Minibinder design against an HTH hxlR-type domain-containing protein

The target was an HTH hxlR-type domain-containing protein, a member of the helix-turn-helix family.

Target sequence: MKQCQSFQCPVEATLQLIGGKYKTLILWHLIGKTLRFNELSKLITSATPKMLTQQLRELEDNGLINRTVYPVVPPKVEYALTDFGKTIIPILESMCSWGTDYLEKNNNTAPICPSMLNKESI

Starting binder, a 77-residue minibinder: NPYFINVETAEEAREGIRYLDRYYEEKLREFRRERRRLKREGASEDEIDMAEFWFELDAENIQDAKEILEEKLKKLQ

Predicted starting complex, target first:
């Protein structure tokens, strides 16, 4: 609904939260997992560490992920989806499904992300 | 170093803070050594910036860990 003439489209609101080069990929890899920075960096190799850090800070600031620090030496820092962040999962799954169809139609058959497989149809 | 297990006394909190301070100094020395090596070898600005980024990230995480222990110390006193 527009507030008027300055209303932000609901899709635009979604993009403010999860838009950006790597936010969707970060959220994707955190489904059902708690990961450290280095683990995320290995999964998203196309992002520089600076870019990955910036994206994580924005996701945390918007309440989609938790950053937990444990005061050991060296400090242990972990990332996980918040309850609010988990509400994004159906969107992420739809993006994967759409992307899979796109790749199959425009390229050779590409493998589906293993973590998204429902383990076979049985 | 099990300092992220339950810290129950002020002395445990203080020891954790001292350990984190020593760790910070170690990372600072490592960074300074790495930066000198990179400059001597003619490394690109991007490589030097990356070394600085890794140190700043470590420093930030160390500071956050210290603040957790400092808050516990306040409650234990």
């Amino acid at each position: 609904m527009k507030q008027c003439q300055s209303f932000q489209c609901p899709v635009e609101a979604t993009l403010q939260l999860i838009g950006g080069k790597y936010k969707t990929l970060i959220l994707w890899h955190l489904i059902g997992k708690t990961l450290r920075f280095n683990e995320l960096s290995k999964l998203i190799t196309s992002a520089t560490p600076k870019m990955l850090t910036q994206q994580l800070r924005e996701l945390e600031d918007n309440g989609l992920i938790n950053r937990t620090v444990y005061p050991v030496v060296p400090p242990k820092v972990e990332y996980a989806l918040t309850d609010f962040g988990k509400t994004i999962i159906p969107i992420l799954e739809s993006m994967c499904s759409w992307g899979t169809d796109y790749l199959e139609k425009n390229n050779n058959t590409a493998p589906i992300c293993p973590s998204m497989l429902n383990k076979e149809s049985i | 170093n099990p300092y992220f297990i339950n810290v129950e006394t002020a002395e445990e909190a203080r020891e954790g803070i001292r350990y984190l301070d020593r760790y910070y100094e170690e990372k600072l020395r490592e960074f300074r050594r790495e930066r000198r090596r990179l400059k001597r070898e003619g490394a690109s600005e991007d490589e030097i910036d990356m070394a600085e980024f890794w140190f700043e990230l470590d420093a930030e995480n160390i500071q956050d860990a210290k603040e957790i222990l400092e808050e516990k110390l306040k409650k234990l006193q």

The site on the target comprised helical residues (Phe37, Pro49, Lys50, Thr53, Arg57), strand residues (Arg67, Val69, Tyr70, Val77) and a proline- and valine-rich loop running from Pro71 to Pro75. The starting binder met it with an N-terminal loop and two helices. All structures and outcomes here were computed, and none was tested by experiment. Each mutant was made from, and compared with, the working design, meaning the best one up to that point.

1. The predicted change in binding for N61L was a decrease. Asn61, in binder helix 2, had hydrogen-bonded to target Arg67 while resting on Pro75 and Val77. Leucine added contact with target Val69 and Lys76 but could not form that bond, suggesting that the polar partner mattered more than extra packing.

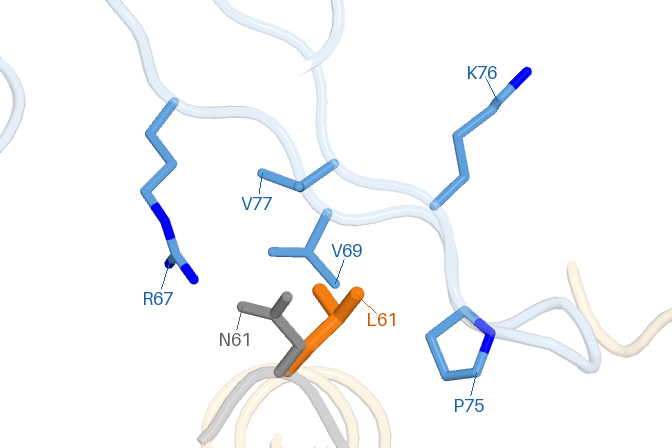
N61L beside target Arg67, Val69, Pro75, Lys76 and Val77, with the old side chain gray, the new one orange and target residues blue. These views use one predicted model apiece and draw its polar contacts as dashes; the text counts only contacts that most of the models share.

2. The Y3D mutant was predicted to bind more strongly than the working design, and replaced it. In the binder's N-terminal loop, Tyr3 had only grazed target Val72, whereas aspartate sat against it. Binder Pro2 and Phe4 gained backbone hydrogen bonds to target Val73 and Pro71, respectively, and Pro2 also packed against Val73. Better seating of the loop probably outweighed the loss of binder Leu57's contact with target Phe37.

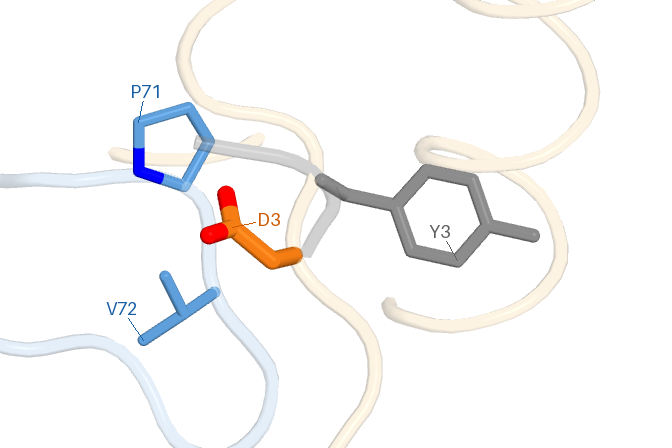
Y3D with target Pro71 and Val72.

3. D3G was evaluated for its effect on binding, and the prediction was unfavorable. Glycine kept little of the aspartate's contact with target Val72. Binder Asn1 and Pro2 came away from target Val73, breaking Pro2's backbone bond, although binder Tyr19 gained contact there. Glycine's flexibility may have loosened the loop.

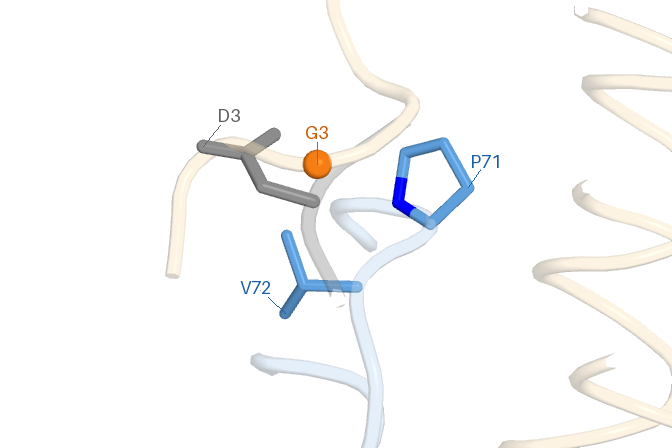
D3G with target Pro71 and Val72.

4. Modeling suggested that, upon I5T/Y23D/N61D, the binder gained affinity, and all three substitutions were carried forward. Binder Asp61 turned the hydrogen bond with target Arg67 into a salt bridge and still rested on Pro75 and Val77. Loop residue Thr5 only brushed target Tyr70 and Val72, where isoleucine had packed, and Asp23 in helix 1 kept target Val73 and Pro74 but gave up Pro75. Binder Phe4 and Tyr19 gained contact with target Val73 as Asn1 lost it. The salt bridge was a plausible cause, but no substitution was isolated.

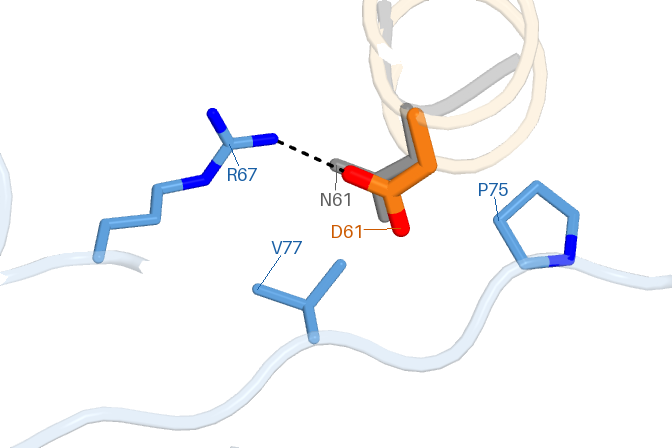
N61D with target Arg67, Pro75 and Val77.

5. For L20H/E47A/K72A, the prediction was essentially no change in binding, and the working design stayed. In binder helix 1, His20 kept leucine's contacts with target Val73 and Pro75 and added hydrogen bonds to the backbone of Pro71 and Val72. Binder positions 47 and 72, in helix 2, had no lasting target contact before or after.

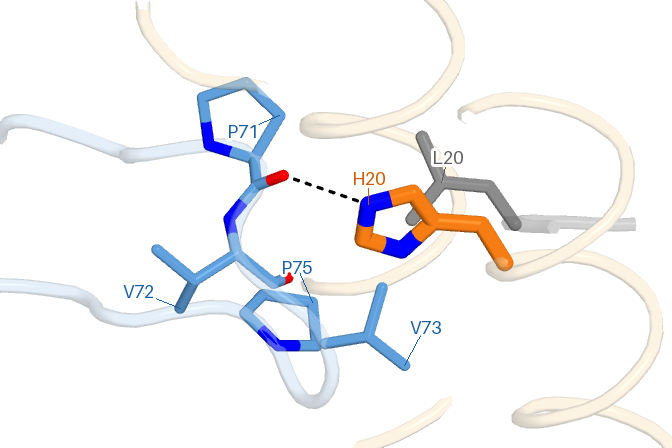
L20H with target Pro71, Val72, Val73 and Pro75.

6. Binding of the L57F mutant was computed to be stronger, so it became the working design. Leu57, in binder helix 2, had only skimmed target Thr53 and Arg57. Phenylalanine reached target Phe37, and the larger ring probably helped by restoring hydrophobic contact with that aromatic side chain.

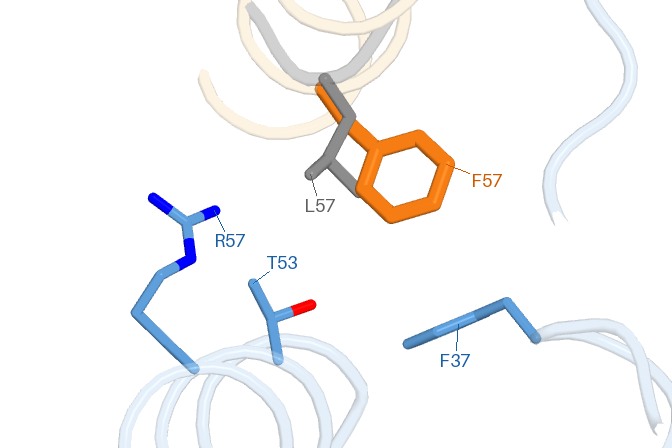
L57F with target Phe37, Thr53 and Arg57.

7. D3H was assessed next, and its predicted effect on binding was unfavorable. Histidine lay against target Val72 as aspartate had, but binder Pro2 and Tyr19 lost their packing on target Val73. Touching Val72 was apparently not enough; aspartate may have better supported the shape of the binder's loop.

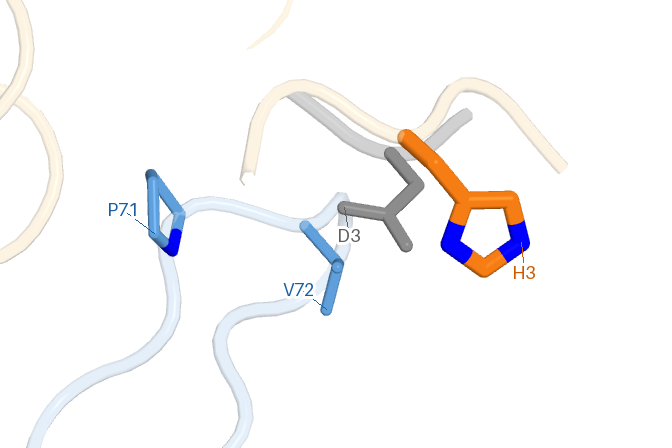
D3H with target Pro71 and Val72.

8. Modeling suggested that, with L20H alone, the binder retained its affinity, and the substitution was not adopted. Histidine again kept leucine's packing and bonded to the backbone of target Pro71 and Val72, while binder Tyr19 lost contact with target Val73. The cost of shedding water from a polar ring may have offset the new bonds.

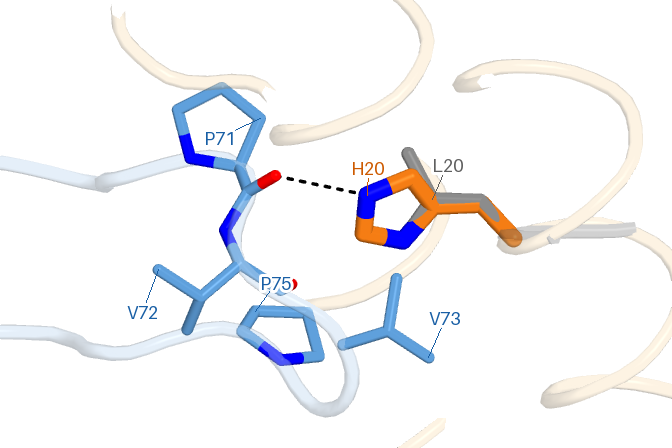
L20H with target Pro71, Val72, Val73 and Pro75.

9. D61Y gave a predicted decrease in binding. Tyrosine still covered target Pro75 and Val77, but the salt bridge to Arg67 was gone. Binder Phe53 also lost target Thr53, while binder Asn1 gained target Val73. As with leucine earlier, packing at position 61 seemed a poor exchange for a bond to the arginine.

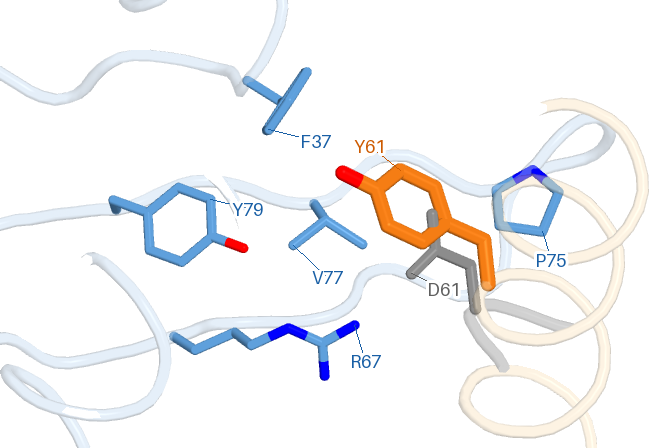
D61Y with target Phe37, Arg67, Pro75, Val77 and Tyr79.

10. The F53W/E60G/L69F mutant, altered throughout helix 2, was predicted to bind far more weakly than the working design. Binder Trp53 kept target Pro49, Lys50 and Thr53, and binder Phe69 kept target Pro71. Gly60 forfeited the salt bridge to target Arg57, and glycine also tends to destabilize helices. Both backbone bonds from the binder's N-terminal loop were lost too, and the decline could not be assigned to one substitution.

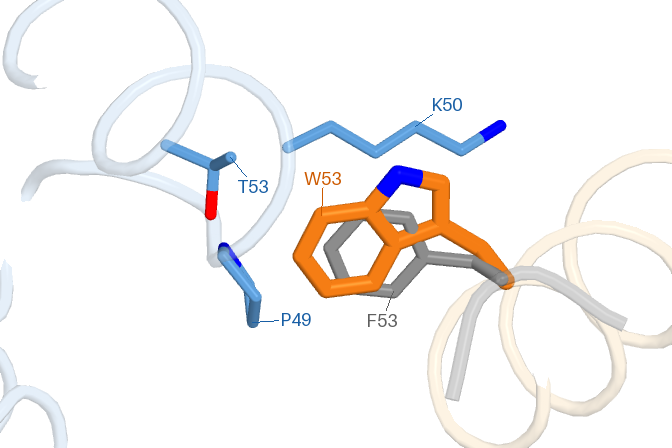
F53W with target Pro49, Lys50 and Thr53.

11. The computed effect of F4A on binding was unfavorable. Binder Phe4 had packed against target Val73 and made a backbone bond to Pro71, whereas alanine held no stable contact. Since alanine offers the same backbone groups, the ring had probably helped hold the loop in position to bond.

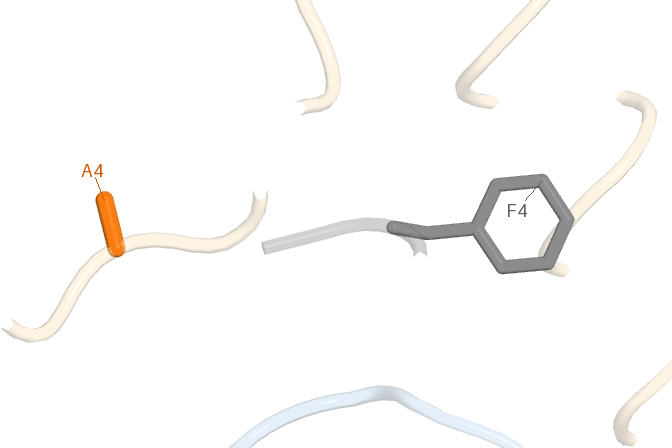
F4A with the old binder laid onto the new pose and no target residue close enough to draw.

12. Modeling suggested that, upon N1D/Y19K/E60I, the binder lost a great deal of affinity. Binder Asp1 and Lys19 made no lasting contact, ending Asn1's light touch on the target loop and Tyr19's packing on target Val73. Binder Ile60 exchanged the salt bridge to target Arg57 for contact with Thr53. That lost charge pair was a likely contributor, though it was not tested alone.

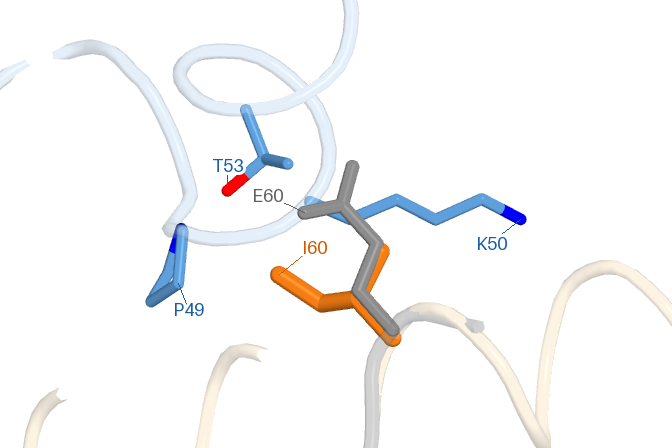
E60I with target Pro49, Lys50 and Thr53, the old binder laid onto the new pose.

13. Y19E left predicted binding about unchanged and was not kept. Tyr19, in binder helix 1, had rested on target Val73, which glutamate scarcely reached. This contact had come and gone in earlier mutants, and it appeared to contribute little.

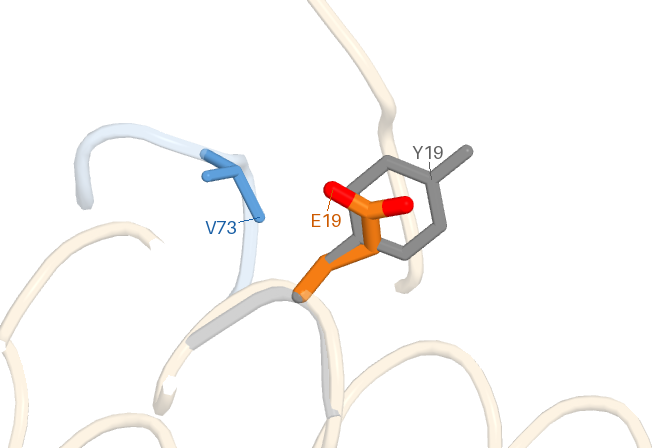
Y19E with target Val73.

14. The P2W mutant was predicted to bind on par with the working design, which stayed in place. Tryptophan preserved both proline's packing and its backbone bond with target Val73, while binder Tyr19 lost its contact there. A bond made through the backbone could evidently accommodate a very different side chain at position 2.

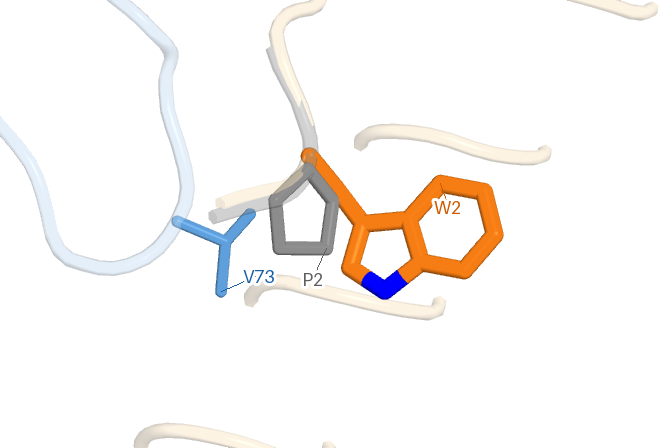
P2W with target Val73.

15. T5I/M50F/F57V was evaluated, and the prediction for binding was strongly unfavorable. Binder Ile5 regained the packing on target Tyr70 and Val72 that threonine had largely lacked, and binder position 50 had no stable contact with either side chain. Binder Val57 no longer reached target Phe37. That loss fitted the earlier gain from phenylalanine, but the other substitutions may have shared responsibility.

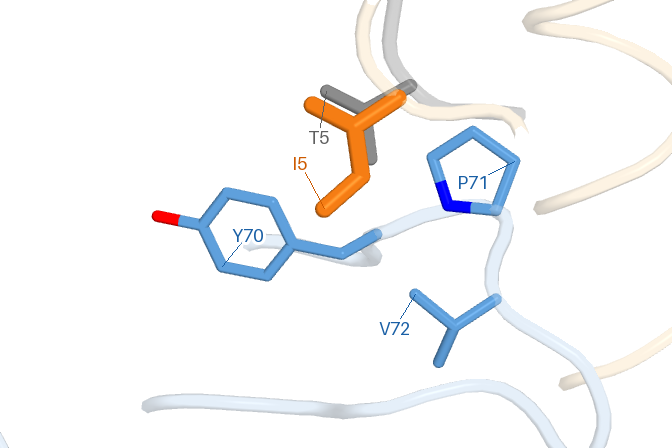
T5I with target Tyr70, Pro71 and Val72.

16. Modeling suggested that, upon F4V/D23V/D64L, the binder lost much of its affinity. The mutant could not be placed reliably on the target, so its new contacts were unknown. The substitutions removed binder Phe4 and Asp23, both of which had touched target Val73, and helix 2 residue Asp64, which had salt-bridged to target Arg67 and rested on Val69. Their separate effects were unresolved.

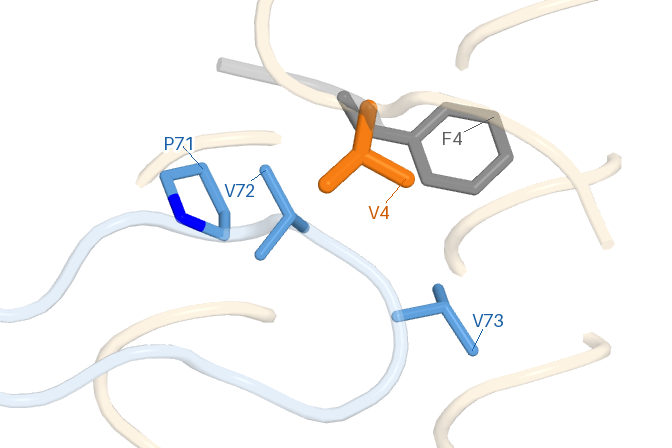
F4V with target Pro71, Val72 and Val73.

17. The predicted change in binding for F4R was a decrease. Arginine only brushed target Pro71 and Val72, lacking phenylalanine's backbone bond and its packing on Val73. Binder Asp3 lost target Val72, while binder Thr5 gained target Tyr70. A flexible, charged side chain seemed no better able than alanine to secure this nonpolar stretch.

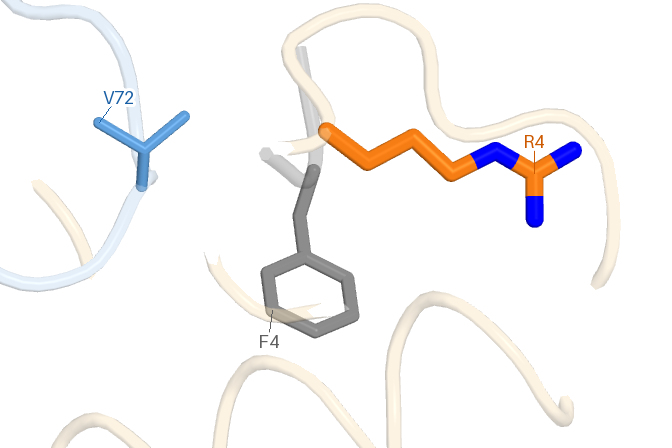
F4R with target Val72, the old binder laid onto the new pose.

18. Binding of the P2F/D3W/E60R mutant was computed to be far weaker than that of the working design. Binder Trp3 still touched target Val72, but Phe2 left target Val73 and Phe4 lost its backbone bond to target Pro71. Binder Arg60 paired with the target's own Glu60, yet put positive charge near target Arg57 and Arg67 in place of the former salt bridge. Repulsion and an unseated loop may both have contributed.

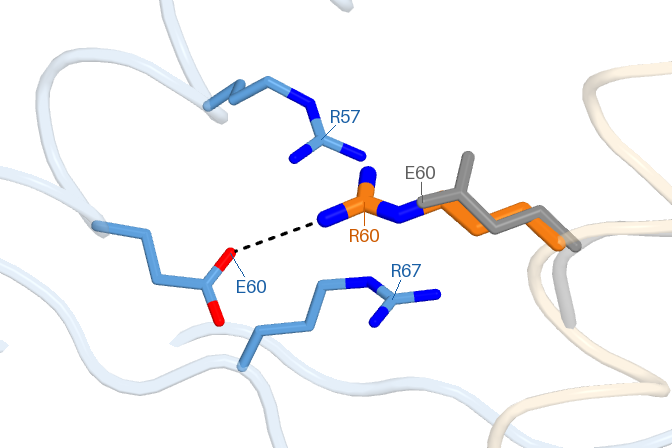
Binder E60R with target Arg57, Glu60 and Arg67.

19. A65S was assessed, and its predicted effect on binding was unfavorable. Serine, in binder helix 2, lay against target Pro71 and Pro75 just as alanine had, so the contacts did not explain the result. A hydroxyl may have been poorly suited to this nonpolar spot.

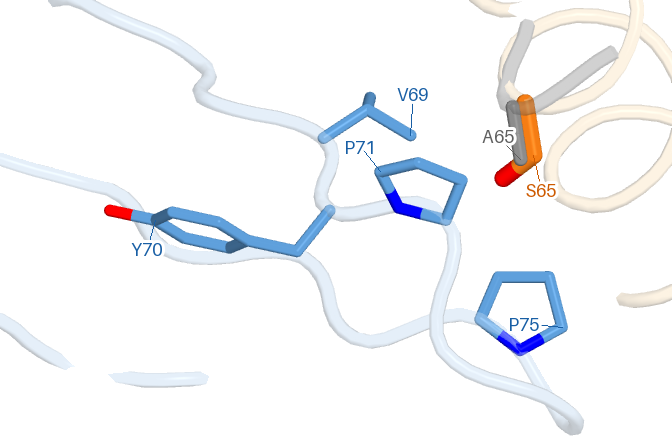
A65S with target Val69, Tyr70, Pro71 and Pro75.

The best design overall came from mutant 6 and carried Y3D/I5T/Y23D/L57F/N61D. It was predicted to bind far better than the starting binder, with a confidently modeled interface.

Final sequence: NPDFTNVETAEEAREGIRYLDRDYEEKLREFRRERRRLKREGASEDEIDMAEFWFEFDAEDIQDAKEILEEKLKKLQ

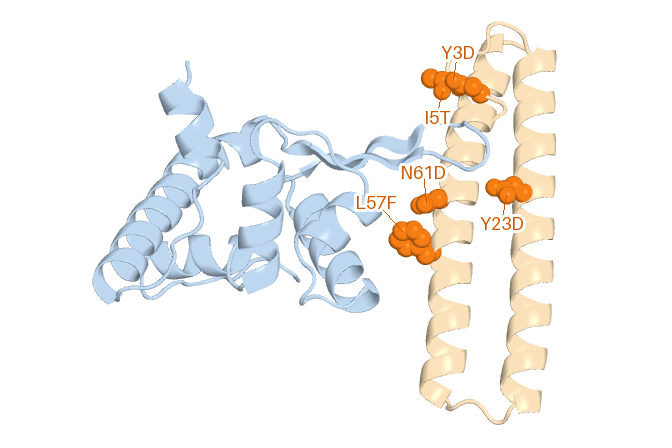
The final complex, with the target pale blue, the binder pale orange and side chains that differ from the start as orange spheres.

The predictions favored a binder whose N-terminal loop made backbone hydrogen bonds to target Pro71 and Val73. Aspartate at binder position 3 outperformed tyrosine, glycine and histidine, and phenylalanine at position 4 outperformed alanine and arginine. Positions 2, 19 and 20 tolerated tryptophan, glutamate and histidine, respectively, without gain.

Along binder helix 2, the predictions favored an aromatic ring at position 57 to reach target Phe37 and a small nonpolar alanine at 65 against target Pro71 and Pro75. Binder Trp54, Ile62 and Ile68 supplied further packing but were never varied. The preferred design also faced the target's arginines with acids: Glu60 toward Arg57, and Asp61 and Asp64 toward Arg67. The evidence was clearest at position 61, since 60 and 64 were changed only in combinations. The models argued against trading these polar partners for hydrophobic bulk, placing positive charge near the arginines, or unseating the binder's N-terminal loop.